# Fitting a minibinder to a helical face of a glycosyl transferase family 28 domain

How do you hold on to a patch of protein that is oily in the middle and polar around the edge? Hydrocarbon side chains gain from being covered, while charged and hydroxyl groups need either water or a partner. That was the problem posed by our target, a glycosyl transferase family 28 C-terminal domain-containing protein from Gloeobacterales.

The target sequence, possibly a single domain of that protein, was: MIFVTVGTEQFPFNRLLHWVARAIERGDIREEVIVQSGACTDRVPGAQTFSLLSQPEFDRCVQQARLVISHCGEGSFLQLSTANRPFVLVPRRCGLGEHLDDHQWELARVLDRVGVPVAWIPNDIGRFVNRPVPVATAALSSQSLLRCLTEHFAQQTPSRGATNR

The starting minibinder, 78 residues long, was: NRKFSKRQLKDIKEIMKLTLELEREGLREEAIRLALALMVAVFKYENGKISEKEFLAIAKRAKRSARKIIKEARARNQ

A model of the two together, with the target as the first chain:
């Protein structure tokens, strides 16, 4: 089963549903799909759709999923990071009318750097469905996040000769 | 704009220490939130989205919040 969640934000995230629908149409998804559609106005053909799920219902969908396809909300990421289930995040974009700002996109950029799976284009959905990335527990711990940040600064500090000019 | 000042580096180091303190108190979610907030602030500063002054303000609020959470957690364990 594939669980799709756009979260409960006031803005529609129809683009995520369209990416999932495309993956179904292409044959990348051939199993049951459950969608938490929130404020979305479009549908995923053949999927079981709920506008809202209670926390227990949400948790059951996550635990039954082979892959969770989720918007890149911080709360959703934190919950998925402890669920021990493969997932992929899709960031909402302000310029597409999907949120008031690009906070999800900024978060997704950071998460991508630390090995958290992020889908940037429609074809990424099929790729992650066919080969789910196991979420490395070390990449989701505070210690592994801080190590990534430390390495980031180490790579930027020394610029060999090329910047002496 | 892409270089960090001594004050920014000091704040980064302090926030990294506070993140580890949150983890030691069993506050895993709070520790991850603080680490991500720091990484997002670093990203935004490097890309010119926020100034040094804005970065320092974000860091100050993050430190204050983290210290309050740690203090409250330690009080509950007494």

All the structures and outcomes here came from computational prediction, and real molecules may behave differently.

At the outset, the binder's first helix lay against target L146, F153 and S142. Its second helix crossed target L78, F77, L107, V110, L145 and L149, with polar links to E74, E106 and H152. Each mutant carried swaps in the binder and was compared with the current lead, initially the starting design.

## L36Q and E46V

With L36Q and E46V, the mutant underperformed badly in silico. Binder L36 had nestled among target F77, L107 and L145, and E46 had hydrogen-bonded to target H152. The mutant could not be placed reliably, so its contacts were unknown. An amide in an oily pocket was a plausible cost, as was a valine unable to keep that hydrogen bond.

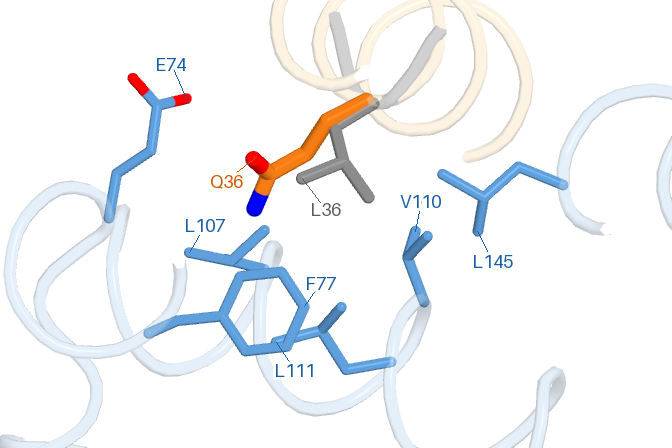
L36Q, laid onto the earlier design's pose near target F77, L107 and L145, with the old side chain gray, the new one orange and target residues blue. Throughout, dashed lines are the polar contacts of just the one model drawn; the discussion ignores those that don't recur across predictions.

## R33A and A35E

R33A with A35E also underperformed by a wide margin. Alanine gave up the binder's salt bridge to target E74 and hardly reached L78. The new glutamate hydrogen-bonded to target S142, but it brought a charge up against L145 and L146. Either the lost ion pair or the poorly solvated acid could have been responsible.

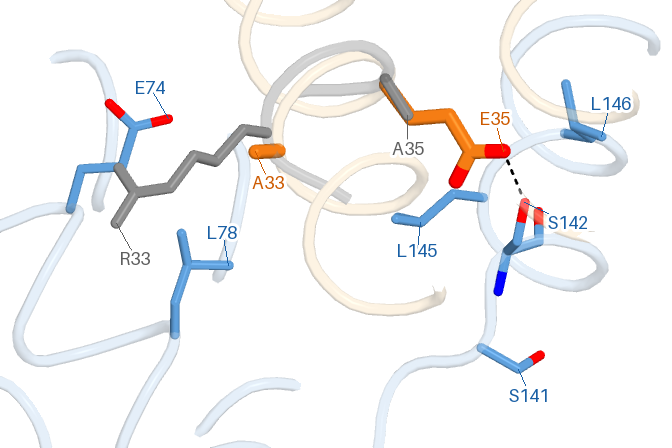
R33A and A35E, with target E74, L78, S142, L145 and L146.

## M16F and E23Q

The M16F and E23Q mutant ran about level with the current lead and was not kept. On the first helix, phenylalanine retained methionine's contact with target L146 and added L149, while glutamine preserved the hydrogen bond to target S142. Apparently that bond did not require a charge.

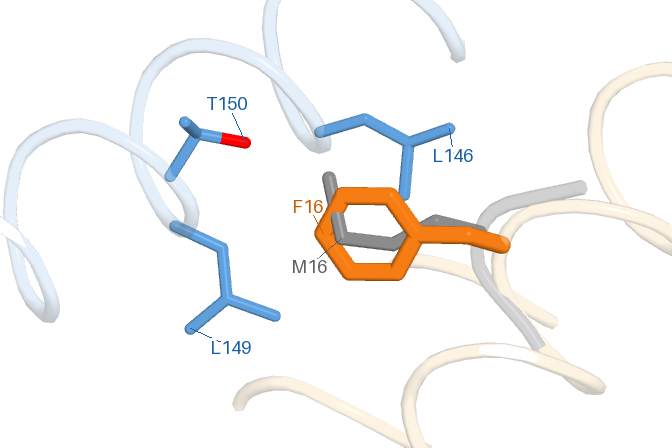
M16F, with target L146, L149 and T150.

## T19H and I32V

Combining T19H with I32V gave a mutant that underperformed. Histidine stayed against target L146 and gained hydrogen bonds to S142, including its backbone. However, the shorter valine lost target S141, and binder V42 came away from L149. New hydrogen bonds, it seemed, did not guarantee a better overall fit.

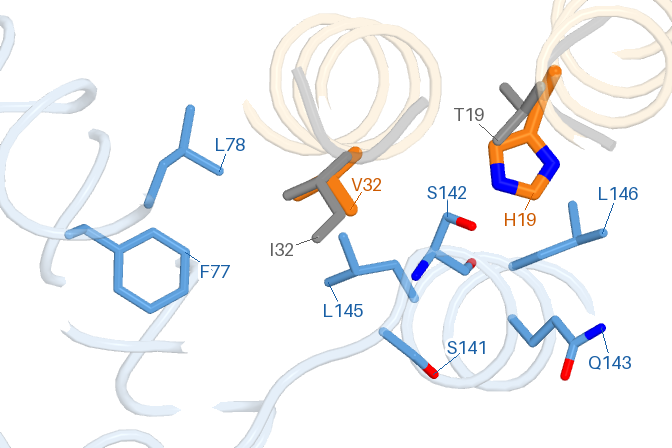
T19H and I32V, with target L78, S141, S142 and L146.

## F43H and E46H

The two histidines of F43H and E46H underperformed severely in silico. Binder F43 had leaned on target V110 and R113, whereas histidine lay against V110 and R109. At position 46, the hydrogen bond to target H152 vanished, leaving only a glancing contact. Binder L36 also lost target L107, so the disturbance extended into the hydrophobic center.

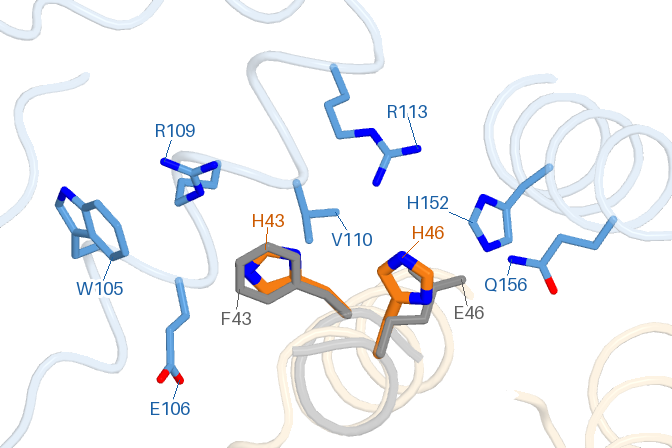
F43H and E46H, with target R109, V110, R113 and H152.

## E29Y and A31L

E29Y and A31L together underperformed heavily. Tyrosine kept glutamate's contact with target L78 and added T82, while leucine reached S141 where alanine had only brushed S142. Meanwhile, binder I32 shifted toward target F77 and L140, and the salt bridge from binder R33 to E74 broke. The added bulk may have pushed this end of the helix out of its seat.

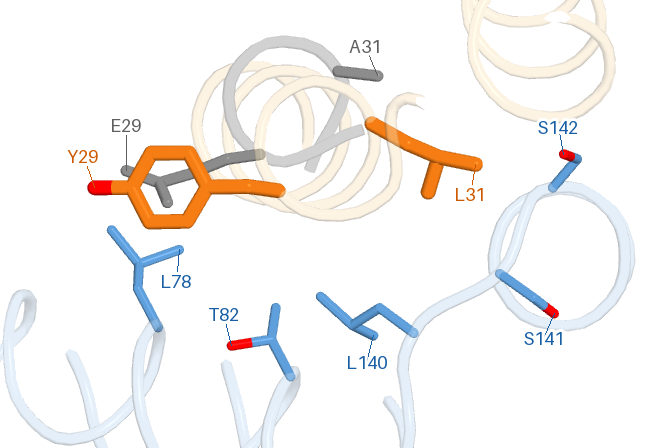
E29Y and A31L, with target L78, T82, S141 and S142.

## E23Y and L38M

The mutant carrying E23Y and L38M underperformed the current lead. Tyrosine traded the hydrogen bond to target S142 for contact with Q143. Methionine scarcely met target L149, which leucine had covered, and binder V42 lost L149 too. Uncovering that leucine was one likely cost, and replacing a small polar partner with a ring was another.

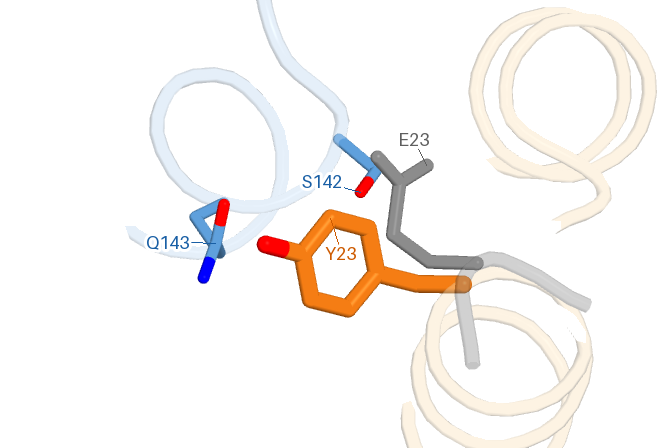
E23Y, with target S142 and Q143.

## L36Y and F43Y

L36Y and F43Y underperformed by a long way in silico. Y36 still touched target F77 and L107, but it left L145 for L78 and a hydrogen bond with E74. Y43 abandoned target V110 and R113 for E106 and R109, hydrogen-bonding to the latter. Both tyrosines found polar partners, and I would infer that these were poor compensation for the hydrophobic contacts given up.

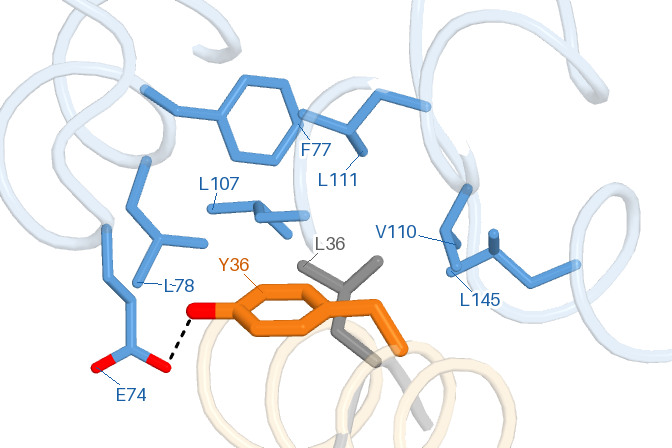
L36Y, with target E74, F77, L78, L107 and L145.

## E23I and I32V

A large underperformance followed E23I and I32V. Isoleucine rested against target S142 but could not hydrogen-bond to its hydroxyl. Valine again lost target S141, and binder V42 again lost L149. Both mutants containing I32V had now fallen short, which cast suspicion on it, although it was never tested alone.

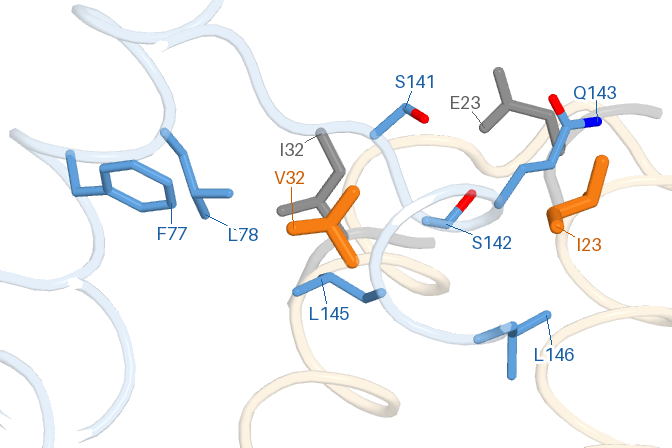
E23I and I32V, with target L78, S141, S142 and Q143.

## F4L and M16Q

F4L with M16Q made little difference in silico, and the current lead stayed. Leucine, in the binder's opening loop, met target F153 as phenylalanine had, and glutamine took over methionine's contact with L146. Having accepted both a ring and an amide, position 16 looked fairly permissive.

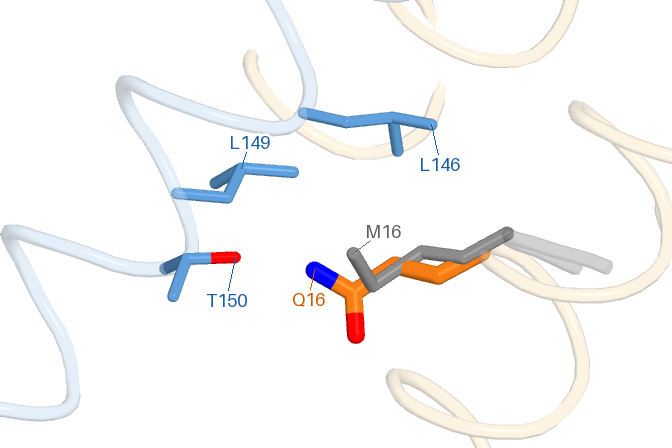
M16Q, with target L146, L149 and T150.

## E23F and A31R

The E23F and A31R mutant underperformed drastically. No trustworthy binding arrangement emerged, so contacts could not explain the result. From chemistry alone, phenylalanine could not replace the hydrogen bond to target S142, and arginine was a very large substitute for an alanine beside that same serine.

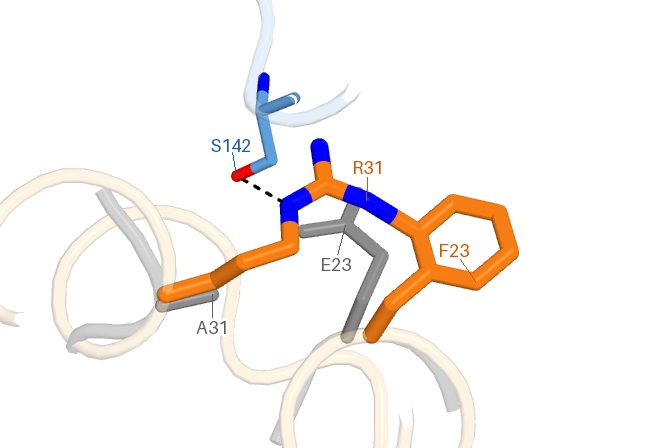
E23F and A31R, with target S142.

## E23Q and M39Y

E23Q and M39Y roughly matched the current lead without displacing it. Glutamine once more held the hydrogen bond to target S142. In the middle of the second helix, tyrosine kept methionine's contacts with target V110, C148 and L149 but lost L145. There was evidently room for a ring, though this one reached no new partners.

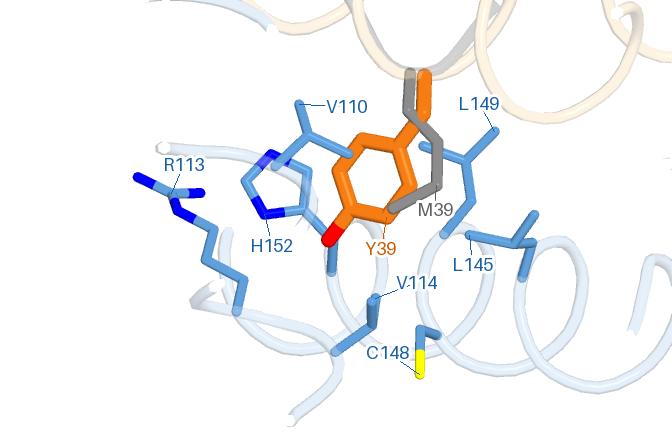
M39Y, with target V110, L145, C148 and L149.

## M39W and F43M

M39W with F43M outperformed the starting design in silico and became the current lead. Tryptophan kept all of methionine's partners, extended to target R113, V114 and H152, and hydrogen-bonded to the backbone of L145. An indole suited such a spot, offering a broad nonpolar face along with an NH donor. One turn away, M43 lay against target V110 and R109, leaving R113 to the tryptophan. Its flexibility may have made room, but this mutant could not divide the credit.

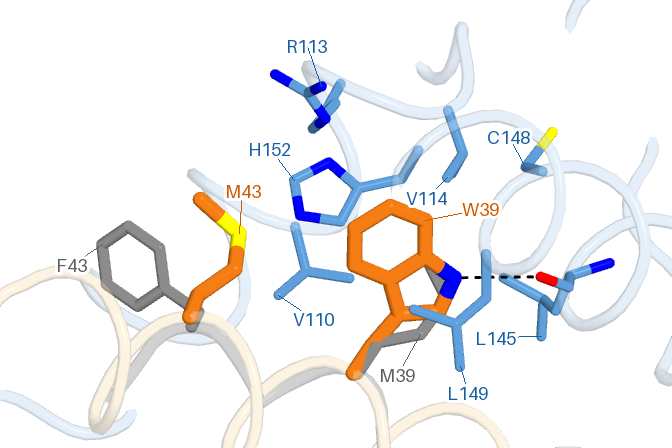
M39W and F43M, with target V110, R113, V114, L145, C148, L149 and H152.

## T19W and R28L

Adding T19W and R28L produced a mutant that greatly underperformed the new lead. W19 touched target S142 as well as L146, while L28 made no lasting contact where arginine had skimmed S81, T82 and L140. Further along, binder W39 lost its packing against V114 and L145, and V42 lost L149. Perhaps the bulk at position 19 levered the binder away from its central contacts.

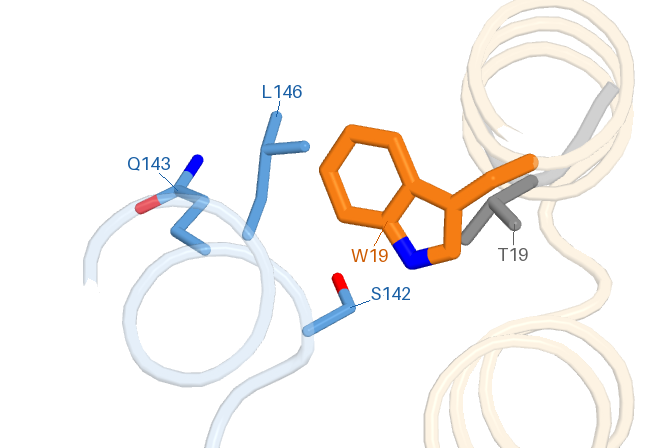
T19W, with target S142, Q143 and L146.

## W39A and K49E

W39A and K49E underperformed in silico. Alanine retained only target V110 and L149, forfeiting the backbone hydrogen bond and most of the tryptophan's reach. In a binder loop, K49 had made no stable contact, whereas glutamate formed a salt bridge with target R109 but sat near the like-charged E106. The result supported a role for W39, although that mixed electrostatic change prevented a clean test.

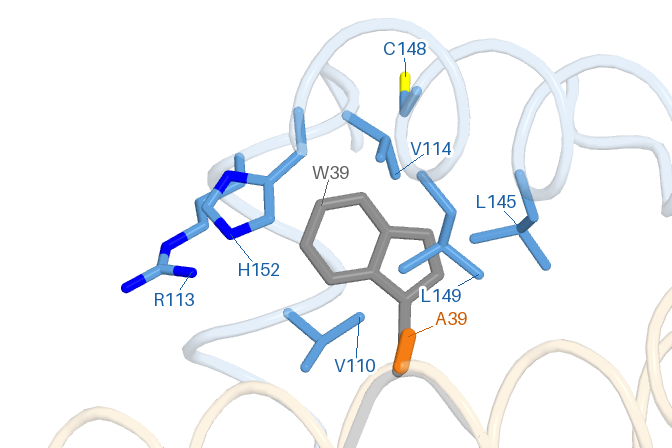
W39A, with target V110, R113, V114, L145, C148, L149 and H152.

## E23D and E29D

The mutant with E23D and E29D outperformed the current lead and took its place. Both acids became a methylene shorter. D23 gave up the hydrogen bond to target S142 and only grazed S142 and Q143. D29 settled against target L78, which E29 had hardly touched in the previous lead, and binder R28 gained a hydrogen bond to target S81. Shorter side chains may have let this end sit more comfortably. The S142 bond was clearly dispensable, so the earlier losses involving position 23 may have reflected nonpolar bulk or the accompanying swaps.

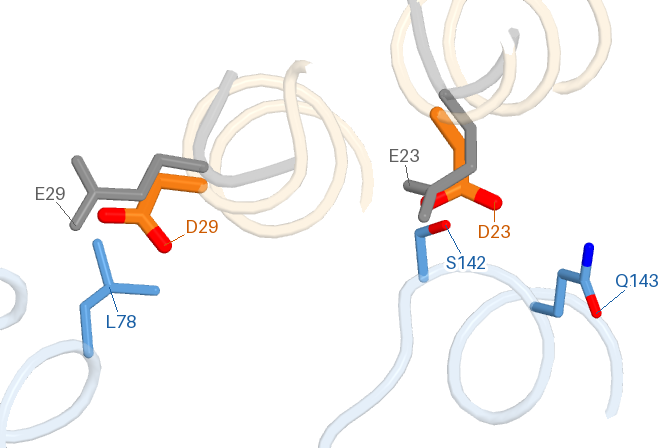
E23D and E29D, with target L78, S142 and Q143.

## D29E and A31L

With D29E and A31L, the mutant underperformed sharply and was set aside. The restored glutamate still touched target L78. Leucine pressed against target S142, and binder D23 hydrogen-bonded to that serine, but I32 lost S141 and S142, and L36 lost L145. Every mutant that enlarged A31 had fared much worse, suggesting a shortage of space, though each carried another swap.

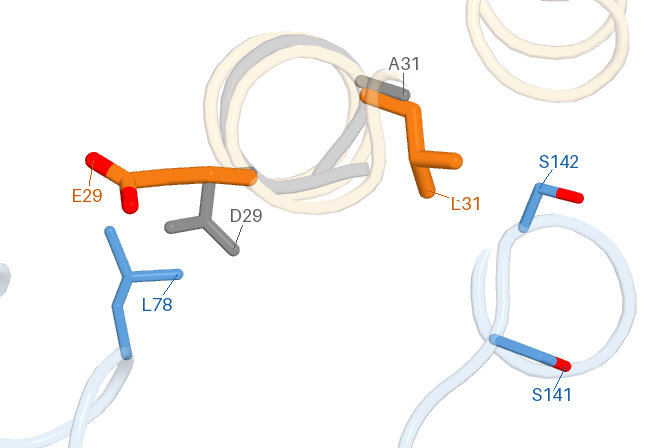
D29E and A31L, with target L78, S141 and S142.

## What the target asked of a binder

The best design carried E23D, E29D, M39W and F43M. It far outperformed the start in silico, with a confidently predicted interface.

Its sequence was: NRKFSKRQLKDIKEIMKLTLELDREGLRDEAIRLALALWVAVMKYENGKISEKEFLAIAKRAKRSARKIIKEARARNQ

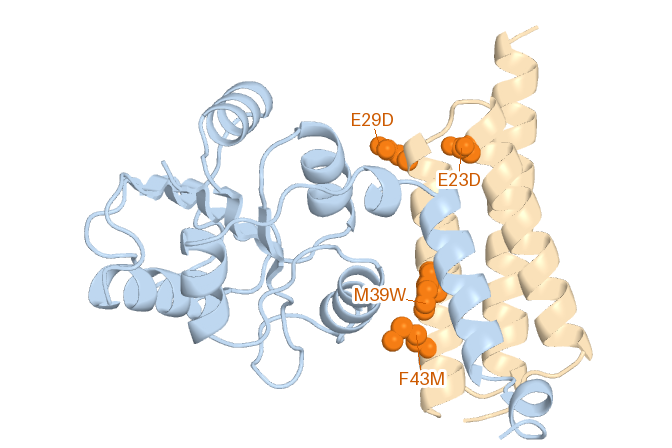
The final complex, with the target pale blue, the binder pale orange and the side chains that differ from the start as orange spheres.

So what did the predictions favor? Above all, they favored a well-fitted hydrophobic face on the binder's second helix. Tryptophan at position 39 spanned target V110, V114, L145, C148 and L149 and donated a hydrogen bond to the backbone, with a flexible methionine beside it at 43. Leucine at 36 filled the space among target F77, L107 and L145. Binder I32 covered target L78, a small A35 met L145, and L38 and V42 covered L149.

Around that center, the preferred design paired binder R33 with target E74, K44 with E106, E46 with H152 and R28 with S81, and used short acids at 23 and 29. Binder positions 4 and 16 appeared more forgiving.

Because the swaps came in pairs, the warnings were inferences. The predictions disfavored enlarging binder positions 19 and 31, shrinking 32 or 39, placing large nonpolar groups at 23, and introducing polar groups at 35, 36 or 43. An extra hydrogen bond at the edge was generally a poor trade when it came with looser packing in the middle.